# Tuning a minibinder against a Rhodospirillales solute-binding protein

The target was a solute-binding protein family 3/N-terminal domain-containing protein from Rhodospirillales, and the binder was a 78-residue minibinder.

Target sequence, possibly a single domain of the protein: MIKTLFCGWLFCFLTLGNVSALEFYTEDFPPYNYMEGKELKGIGPNIIRELSKEVGEEPKITVLPWARAYKYAQEIPEVGIFSIVRTPKREDVFHWVGPLYTVRIGLYAEKANKHLYQGTNEENLDQARKVGNIAVQLGGAGEELLTTLRFQNLNKIVNVNKAMFLLLKGRYDLLETSDAYMSYMAKEEGISVDVVSEIALIGQYDMYLAFSKSTPLEVVQKWQDALDRLRQRQSVGNPS

Starting binder: MNIVKVKSREELIEILKELSKVEGYDFTEKDLEKIADEIIKELEEVGEDEIEINTLADYLEIEQEKIKKEKEKKKKRR

The two are predicted to dock like this:
Amino acid sequence: MIKTLFCGWLFCFLTLGNVSALEFYTEDFPPYNYMEGKELKGIGPNIIRELSKEVGEEPKITVLPWARAYKYAQEIPEVGIFSIVRTPKREDVFHWVGPLYTVRIGLYAEKANKHLYQGTNEENLDQARKVGNIAVQLGGAGEELLTTLRFQNLNKIVNVNKAMFLLLKGRYDLLETSDAYMSYMAKEEGISVDVVSEIALIGQYDMYLAFSKSTPLEVVQKWQDALDRLRQRQSVGNPS
Amino acid sequence: MNIVKVKSREELIEILKELSKVEGYDFTEKDLEKIADEIIKELEEVGEDEIEINTLADYLEIEQEKIKKEKEKKKKRR
């Protein structure tokens, strides 16, 4: 009786313990990660799903406002966040897998104000430090990245999906964002992207998968090994 | 940098009313209540109870645009 109950109890416990659905957080950041109806699309989720197949896991991906996704990835044990910039401030907060892909980040103005930025990239950055306000995403990497570049005129916005509208309304002098996201916002608003201009390049940044610090290092390494194998297959399958 | 701590719905509505007046918006009390409820919901979703006053003004501008678009739709149906 005791051995049968122990085996039954252990089997139920092992069954519950063997169902592993790693949770991943990200934001709605088209075209990299975005909802189209009920379907989560973009290079970020696609890579996560490919890695999940390689490791034999079923991923659960939840799209949240970035600030909440970022907070959850710090506070919840054994979860991942993806499409995240790896910065010095973040380095010791997470375990990192990547890079997954690269994003080009710039500063954008209304086209009518382009004439204020007629110099070199460094001269335009100097001019940008003097404006009234620059919109950055609340909880995004933009505040840290621009602070490192000695900007002090940053406003953290919640409504990132309305950033282009707010820029065109004169709420902000500049917007920090990617060229691809700026193009997406223009399409969604039904306007030409030519109503804005990139006045300075901030840089090109690698986007990562980051695991909460509690994640066992063997799990982190398993996902990095899967990424390395995926990259090798892509390089051989498409050599040029 | 003016930070607003959101302590209550009623306090937020009063802040939005004053900000609306200063910025030159013409919102009804119902509009301001709707805006306040949206702000509270979005701050809760991101886990914050503070917001920059300039970011509060963004919600007013967005709502004004929604109202403008609704009026334009009604005009086109005629």

Every structure here was computed, and every verdict on binding was drawn from those models rather than from measurement.

The site mixed hydrophobic and positively charged side chains. The binder's third helix lay against a target patch where F165, L166 and Y172 sat alongside the basic K169 and R171. Its second helix reached target P65 and R68, while binder E52 and T55 met the target strand running from N155 to I157. Each trial mutated the best design so far, called the current lead.

## Trial 1: E45->K and E61->M

Of the starting design and the variant carrying E45->K and E61->M, the better predicted binder was the starting design, by far. Binder E45, in the second helix, had made a backbone hydrogen bond to target R68, and E61, in the third, had rested against target F165, K169 and R171. The variant could not be placed reliably. Removing acids beside a basic surface was plausibly costly, though neither mutation could be blamed alone.

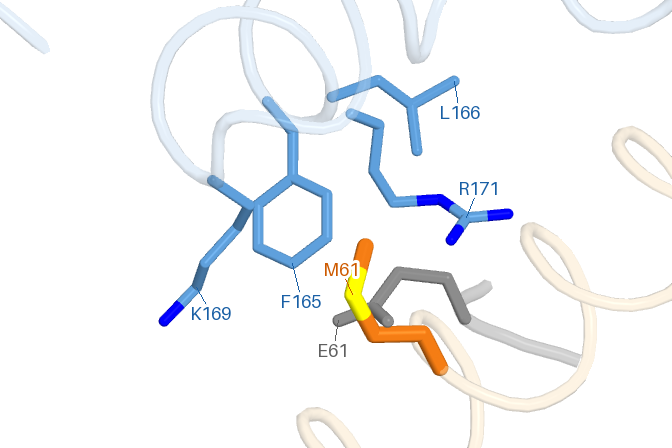
E61->M beside target F165, L166, K169 and R171, with the old side chain gray, the new one orange and target residues blue. Only one of the repeated predictions is pictured each time, with dashes for its possible hydrogen bonds; the text counts only contacts that most of the models share.

## Trial 2: E45->D and T55->V

Together, E45->D and T55->V produced tighter predicted binding than the starting design. The shorter D45 lay against target R68 and formed a salt bridge, where E45 had offered a backbone hydrogen bond. In the third helix, V55 gave up threonine's hydrogen bond to the target K156 backbone and its packing against I157, and only grazed that strand and Y172.

The salt bridge may have driven the gain, but the mutations were not tested separately. Both were carried forward in the current lead.

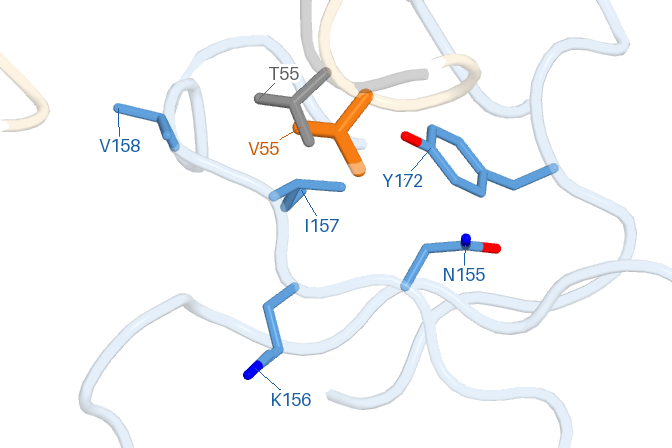
T55->V beside target N155, K156, I157, V158 and Y172.

## Trial 3: E61->K

The E61->K variant was expected to bind much more weakly than the current lead. The glutamate had touched target F165, K169 and R171, and with lysine no dependable binding arrangement emerged. Repulsion is the likely reason, since the mutation put a positive charge beside basic target residues.

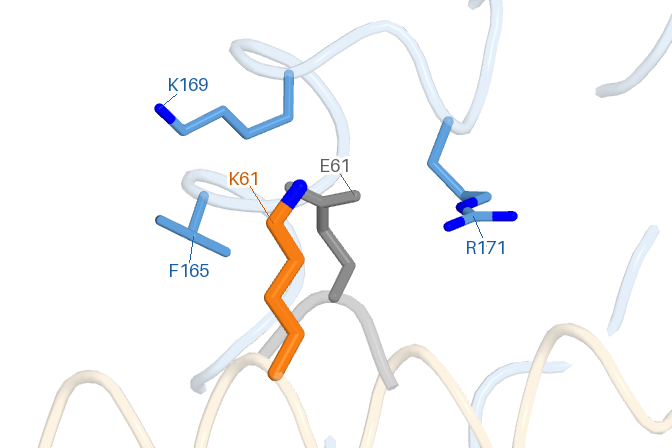
E61->K beside target F165, K169 and R171.

## Trial 4: V55->E

Predicted binding with V55->E worsened sharply. Where valine had made only light contact, glutamate hydrogen-bonded to the backbone of target V158, and binder D45 and E61 gained polar contacts too. However, binder N54 lost a hydrogen bond to target R171, and binder E42 and Y59 came away from V158. Fitting a longer, charged side chain here seemingly cost more than the new bonds repaid.

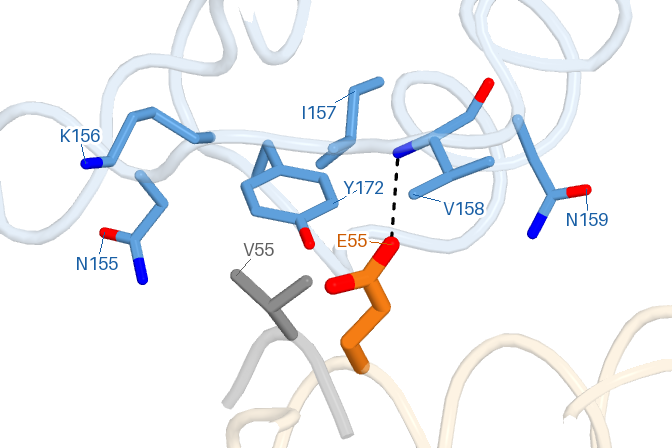
V55->E with target N155 through N159 and Y172.

## Trial 5: V55->L

Between the current lead and the V55->L variant, the models strongly preferred the current lead. Leucine reached target I157 more fully than valine had, and binder D45 gained a backbone hydrogen bond to target R68. Meanwhile, binder E52 lost its hydrogen bond to target N155, and binder Y59 left target V158. Taken with the glutamate result, this suggests that position 55 had little room for a longer side chain.

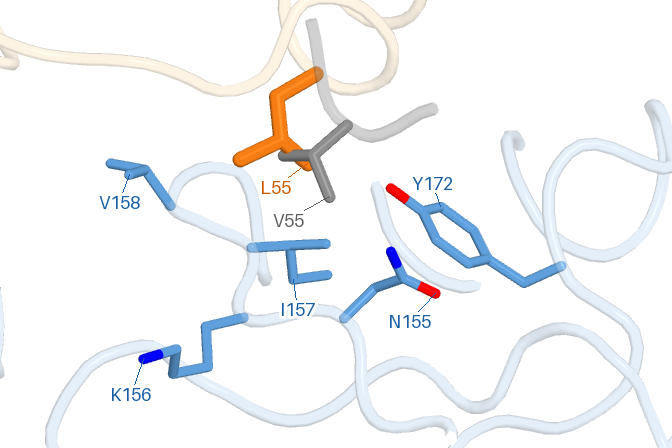
V55->L with target N155 through V158 and Y172.

## Trial 6: E42->K and E52->R

Combining E42->K and E52->R produced far looser predicted binding than the current lead. Binder E42, in the second helix, had leaned on target V158, while E52, in the second strand, had touched and hydrogen-bonded to target N155. The variant's position on the target was uncertain. Reversing these charges probably suited the basic site poorly, although each mutation's share is unknown.

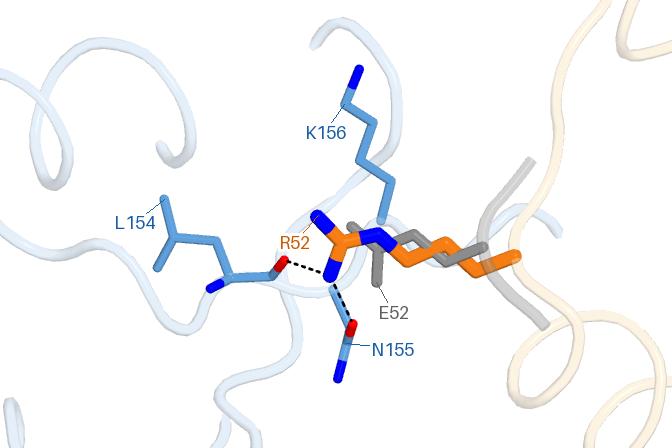
E52->R near target L154, N155 and K156.

## Trial 7: A57->E and Y59->K

The variant with A57->E and Y59->K, both in the third helix, was predicted to bind much more weakly than the current lead. E57 formed a salt bridge with target R171, which alanine had hardly reached. K59 surrendered tyrosine's packing against target V158 and merely brushed N159.

Binder N54 and E61 also lost contacts with R171, and binder E52 lost its hydrogen bond to target N155. The new salt bridge may have competed with existing partners of the arginine, or losing the aromatic ring may have mattered more.

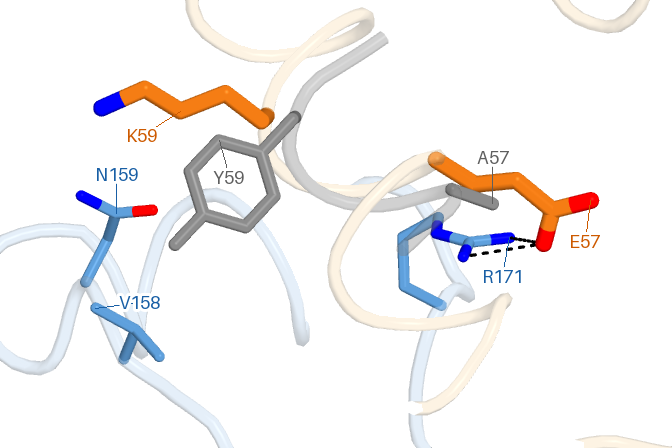
Y59->K and A57->E with target V158, N159 and R171.

## Trial 8: D58->N

Modelled binding with D58->N fell steeply. Asparagine kept this third-helix position's packing against target L166 and Y172, along with its hydrogen bond to Y172, but lost the salt bridge to R171. Binder Y59 also slipped off target V158. Because aspartate and asparagine are so alike in shape, the missing negative charge is the most likely explanation.

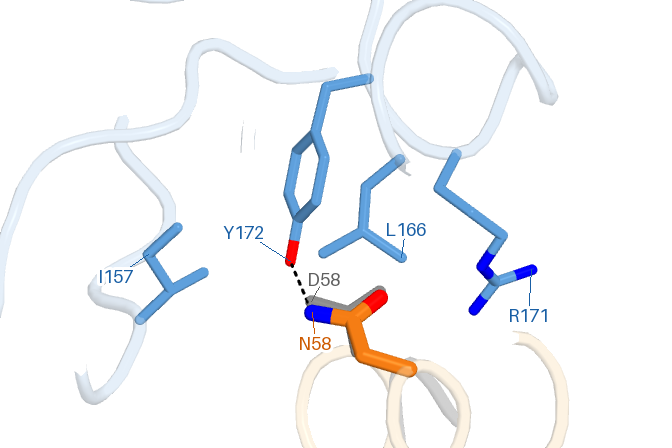
D58->N among target I157, L166, R171 and Y172.

## Trial 9: I62->Q

Of the current lead and the I62->Q variant, the better computed binder was the current lead, by a wide margin. From the third helix, isoleucine had nestled among target N159, K162, F165 and L166. With glutamine, the models gave no trustworthy placement. A polar amide was presumably a poor substitute for a branched hydrocarbon against this partly greasy surface.

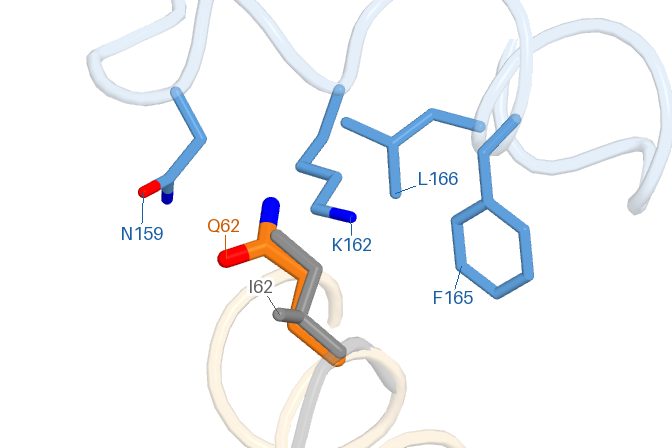
I62->Q, with the variant laid onto the earlier design's pose, near target N159, K162, F165 and L166.

## Trial 10: E63->Y

E63->Y produced tighter predicted binding than the current lead. Neither residue at this third-helix position kept up any contact with the target, so the effect appears indirect. Binder E52 gained a hydrogen bond to the target K156 backbone, and binder E65 gained a salt bridge with target K169. Binder Y59 shifted from target V158 to N159, and binder E42 also left V158.

The contacts do not reveal why tyrosine brought these shifts. The mutation joined D45 and V55 in the current lead.

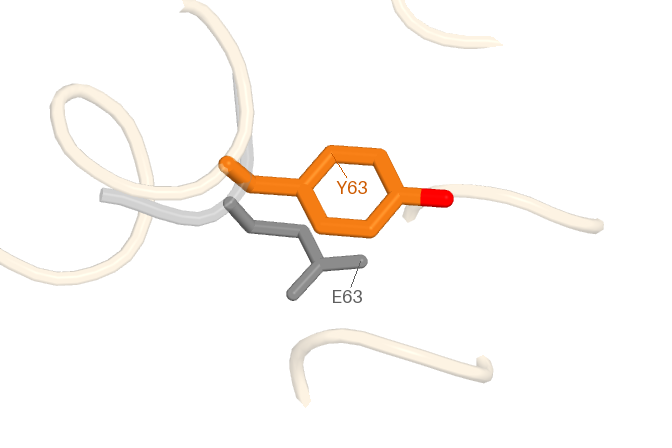
E63->Y, with no target residue close enough to be drawn.

## Trial 11: D45->N

The D45->N variant was expected to show far weaker binding than the current lead. By this stage, binder D45 held target R68 through a backbone hydrogen bond. Asparagine lost that bond and only skimmed target P65, while binder E52 lost its bond to the target K156 backbone. An acid may help hold this helix near R68 even without a persistent salt bridge.

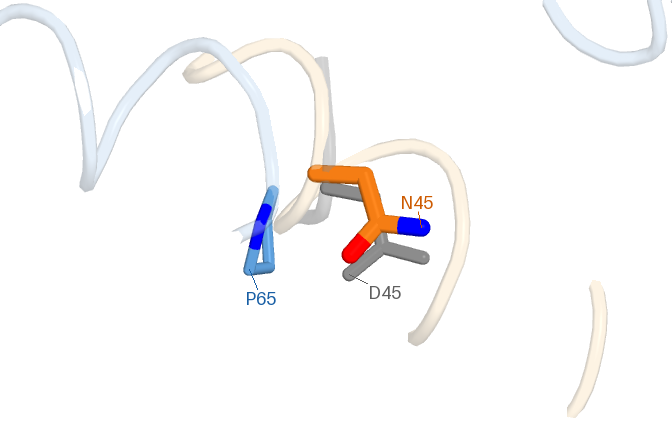
D45->N near target P65, with the old binder laid onto the new pose.

## Trial 12: I51->Y

Predicted binding with I51->Y worsened. Isoleucine, in the second strand, had lightly touched target V158, whereas tyrosine found no lasting contact. The binder's second helix picked up contacts with target R68, Y72 and V158, but binder E52 lost its hydrogen bonds to target N155 and K156, and binder Y59 left target N159. The larger ring may have nudged the binder off the target strand.

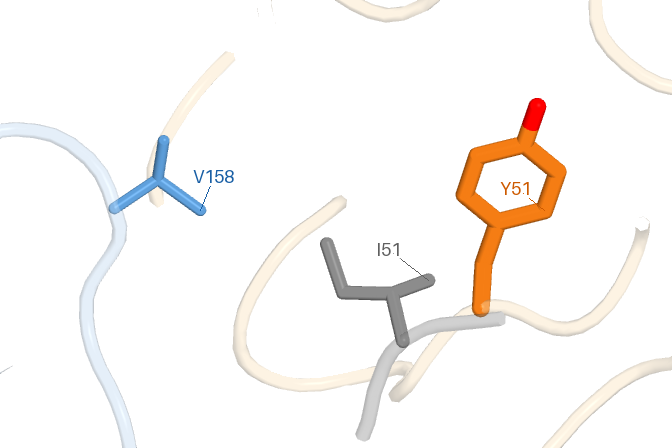
I51->Y near target V158.

## Trial 13: V46->Y

Between the current lead and the V46->Y variant, the current lead was by far the better predicted binder. Valine, in the second helix, had rested on target L138, and tyrosine spread across A67, L138 and V158. Yet binder E52 again lost its hydrogen bond to the target K156 backbone. The extra bulk perhaps enlarged the local contact at the expense of the overall fit.

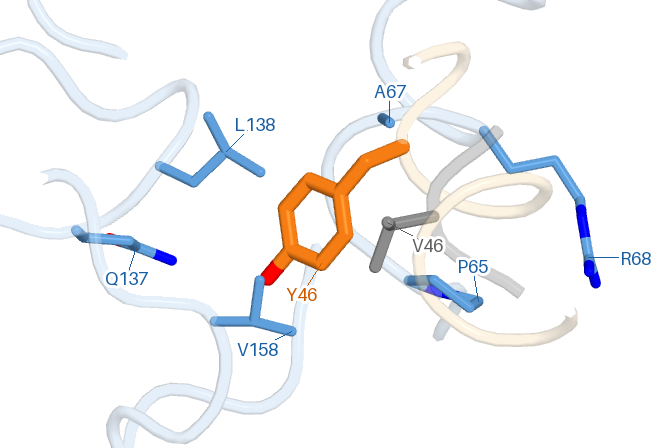
V46->Y among target P65, A67, R68, Q137, L138 and V158.

## Trial 14: D58->T

D58->T produced much looser modelled binding than the current lead. Aspartate had supplied a salt bridge to target R171, a hydrogen bond to Y172 and packing against L166 and Y172. The threonine variant had no convincing placement. As with asparagine, a neutral side chain apparently could not stand in for the acid.

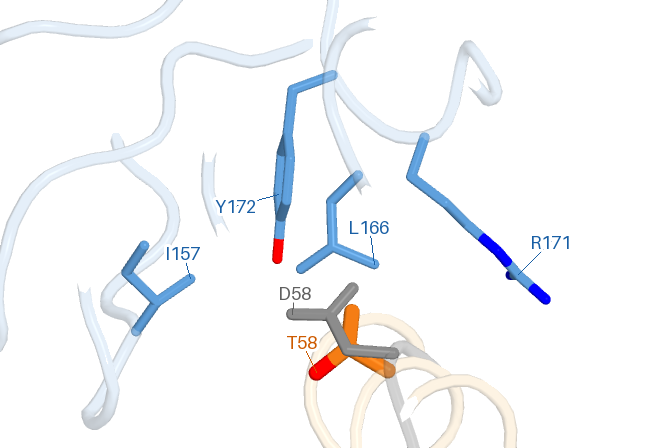
D58->T among target I157, L166, R171 and Y172.

## Trial 15: E61->Y

The E61->Y variant was predicted to bind about as well as the current lead. Tyrosine covered the same target residues as glutamate: F165, K169 and R171. Binder E38 and E42 gained salt bridges with target K162, while binder E52 and N54 lost hydrogen bonds to target N155 and R171, respectively.

Position 61 thus seemed not to require a negative charge, although it had fared badly with a positive one. The current lead kept E61.

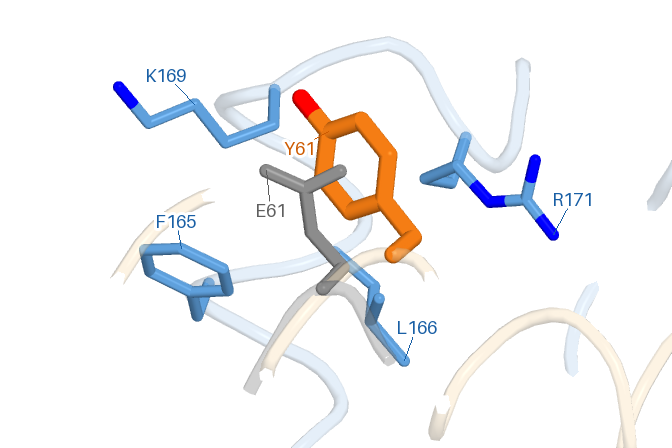
E61->Y beside target F165, L166, K169 and R171.

## Trial 16: E65->L

Computed binding with E65->L worsened greatly. Leucine preserved this third-helix position's contact with target F165 but could not make glutamate's salt bridge to K169. Binder E61 paired with that lysine instead, apparently without making up the difference. An acid seems to suit this spot because its carbon stem can meet the ring while its tip complements the nearby charge.

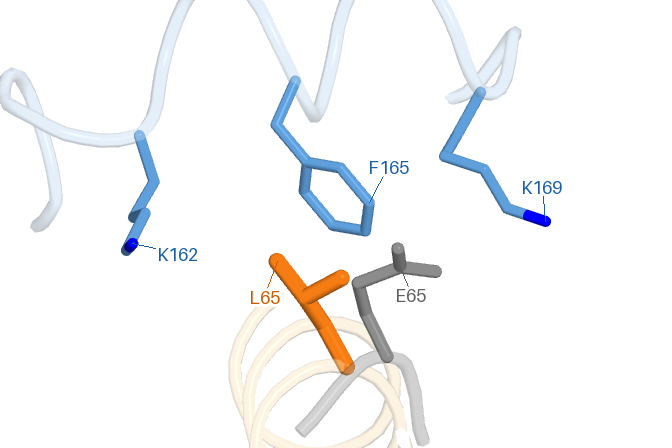
E65->L near target K162, F165 and K169.

## Trial 17: L60->F

Of the current lead and the L60->F variant, the better predicted binder was the variant. Neither leucine nor phenylalanine consistently touched the target from this third-helix position. Elsewhere, binder V46 and I51 settled against target V158, and binder E42 against target N159. In exchange, binder E52, Y59 and E65 lost their respective hydrogen bond to N155, packing with N159 and salt bridge to K169.

The ring may have altered the binder's internal packing, though the contacts cannot confirm that. The mutation was kept.

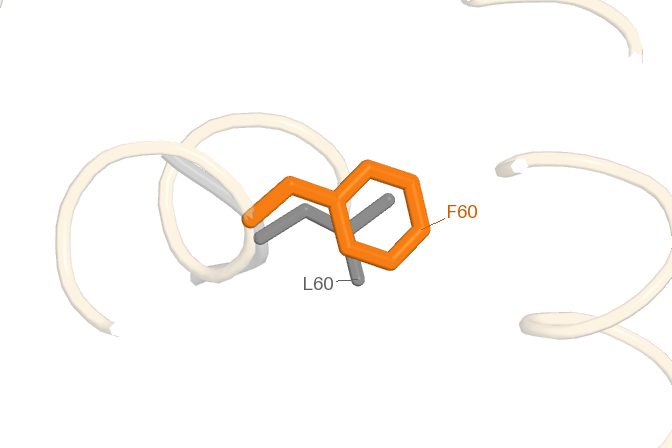
L60->F, with no target residue near enough to be shown.

## Trial 18: L43->K and E61->Q

Together, L43->K and E61->Q produced far looser predicted binding than the current lead. Q61 retained contact with target F165 and R171 and added K169. In the second helix, K43 lost leucine's faint touch on target V158. Binder E42, V46 and I51 also lost their newly gained packing, although E52 recovered its hydrogen bond to target N155. Lysine may have disturbed that helix's seating, but neither mutation was tested alone.

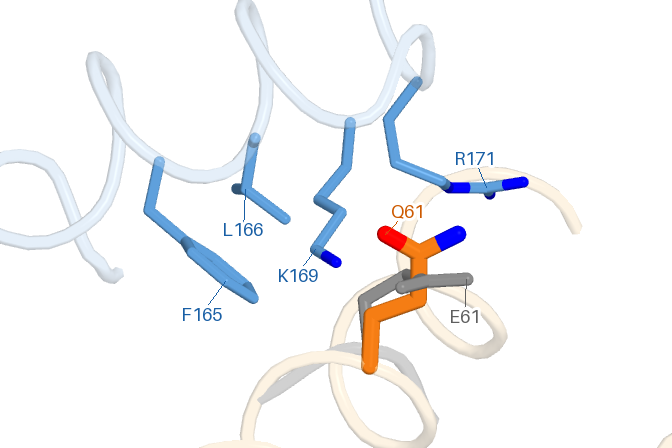
E61->Q beside target F165, L166, K169 and R171.

## The final design

The best design came from trial 17 and carried E45->D, T55->V, L60->F and E63->Y. It was predicted to bind far better than the start, with a confidently modelled interface.

Final binder: MNIVKVKSREELIEILKELSKVEGYDFTEKDLEKIADEIIKELEDVGEDEIEINVLADYFEIYQEKIKKEKEKKKKRR

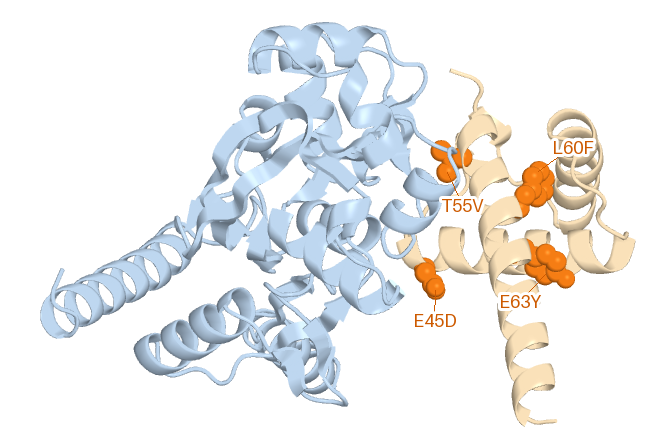
The whole final complex, with the target pale blue, the binder pale orange and side chains that differ from the start as orange spheres.

## What this target wants

The predictions favored acids facing the target's basic residues. The clearest case was binder D58, which paired with target R171 and hydrogen-bonded to Y172. They also favored aspartate at binder position 45, near target R68, and glutamate at 65, near target F165 and K169. Binder E52 and N54 supplied hydrogen bonds along the target strand and to R171, though neither was mutated alone.

For packing, the models preferred hydrophobic isoleucine at binder position 62, compact valines at 46 and 55, and isoleucine over tyrosine at 51. Position 61 accepted glutamate or tyrosine, and aromatic residues at 60 and 63 helped without steadily touching the target.

The predictions argued against adding positive charge to the binding face, neutralizing the acids at 45, 58 or 65, making 62 polar, or enlarging 46, 51 or 55. A new contact at the mutated residue often came with losses elsewhere, so the fit of the whole interface was the better guide.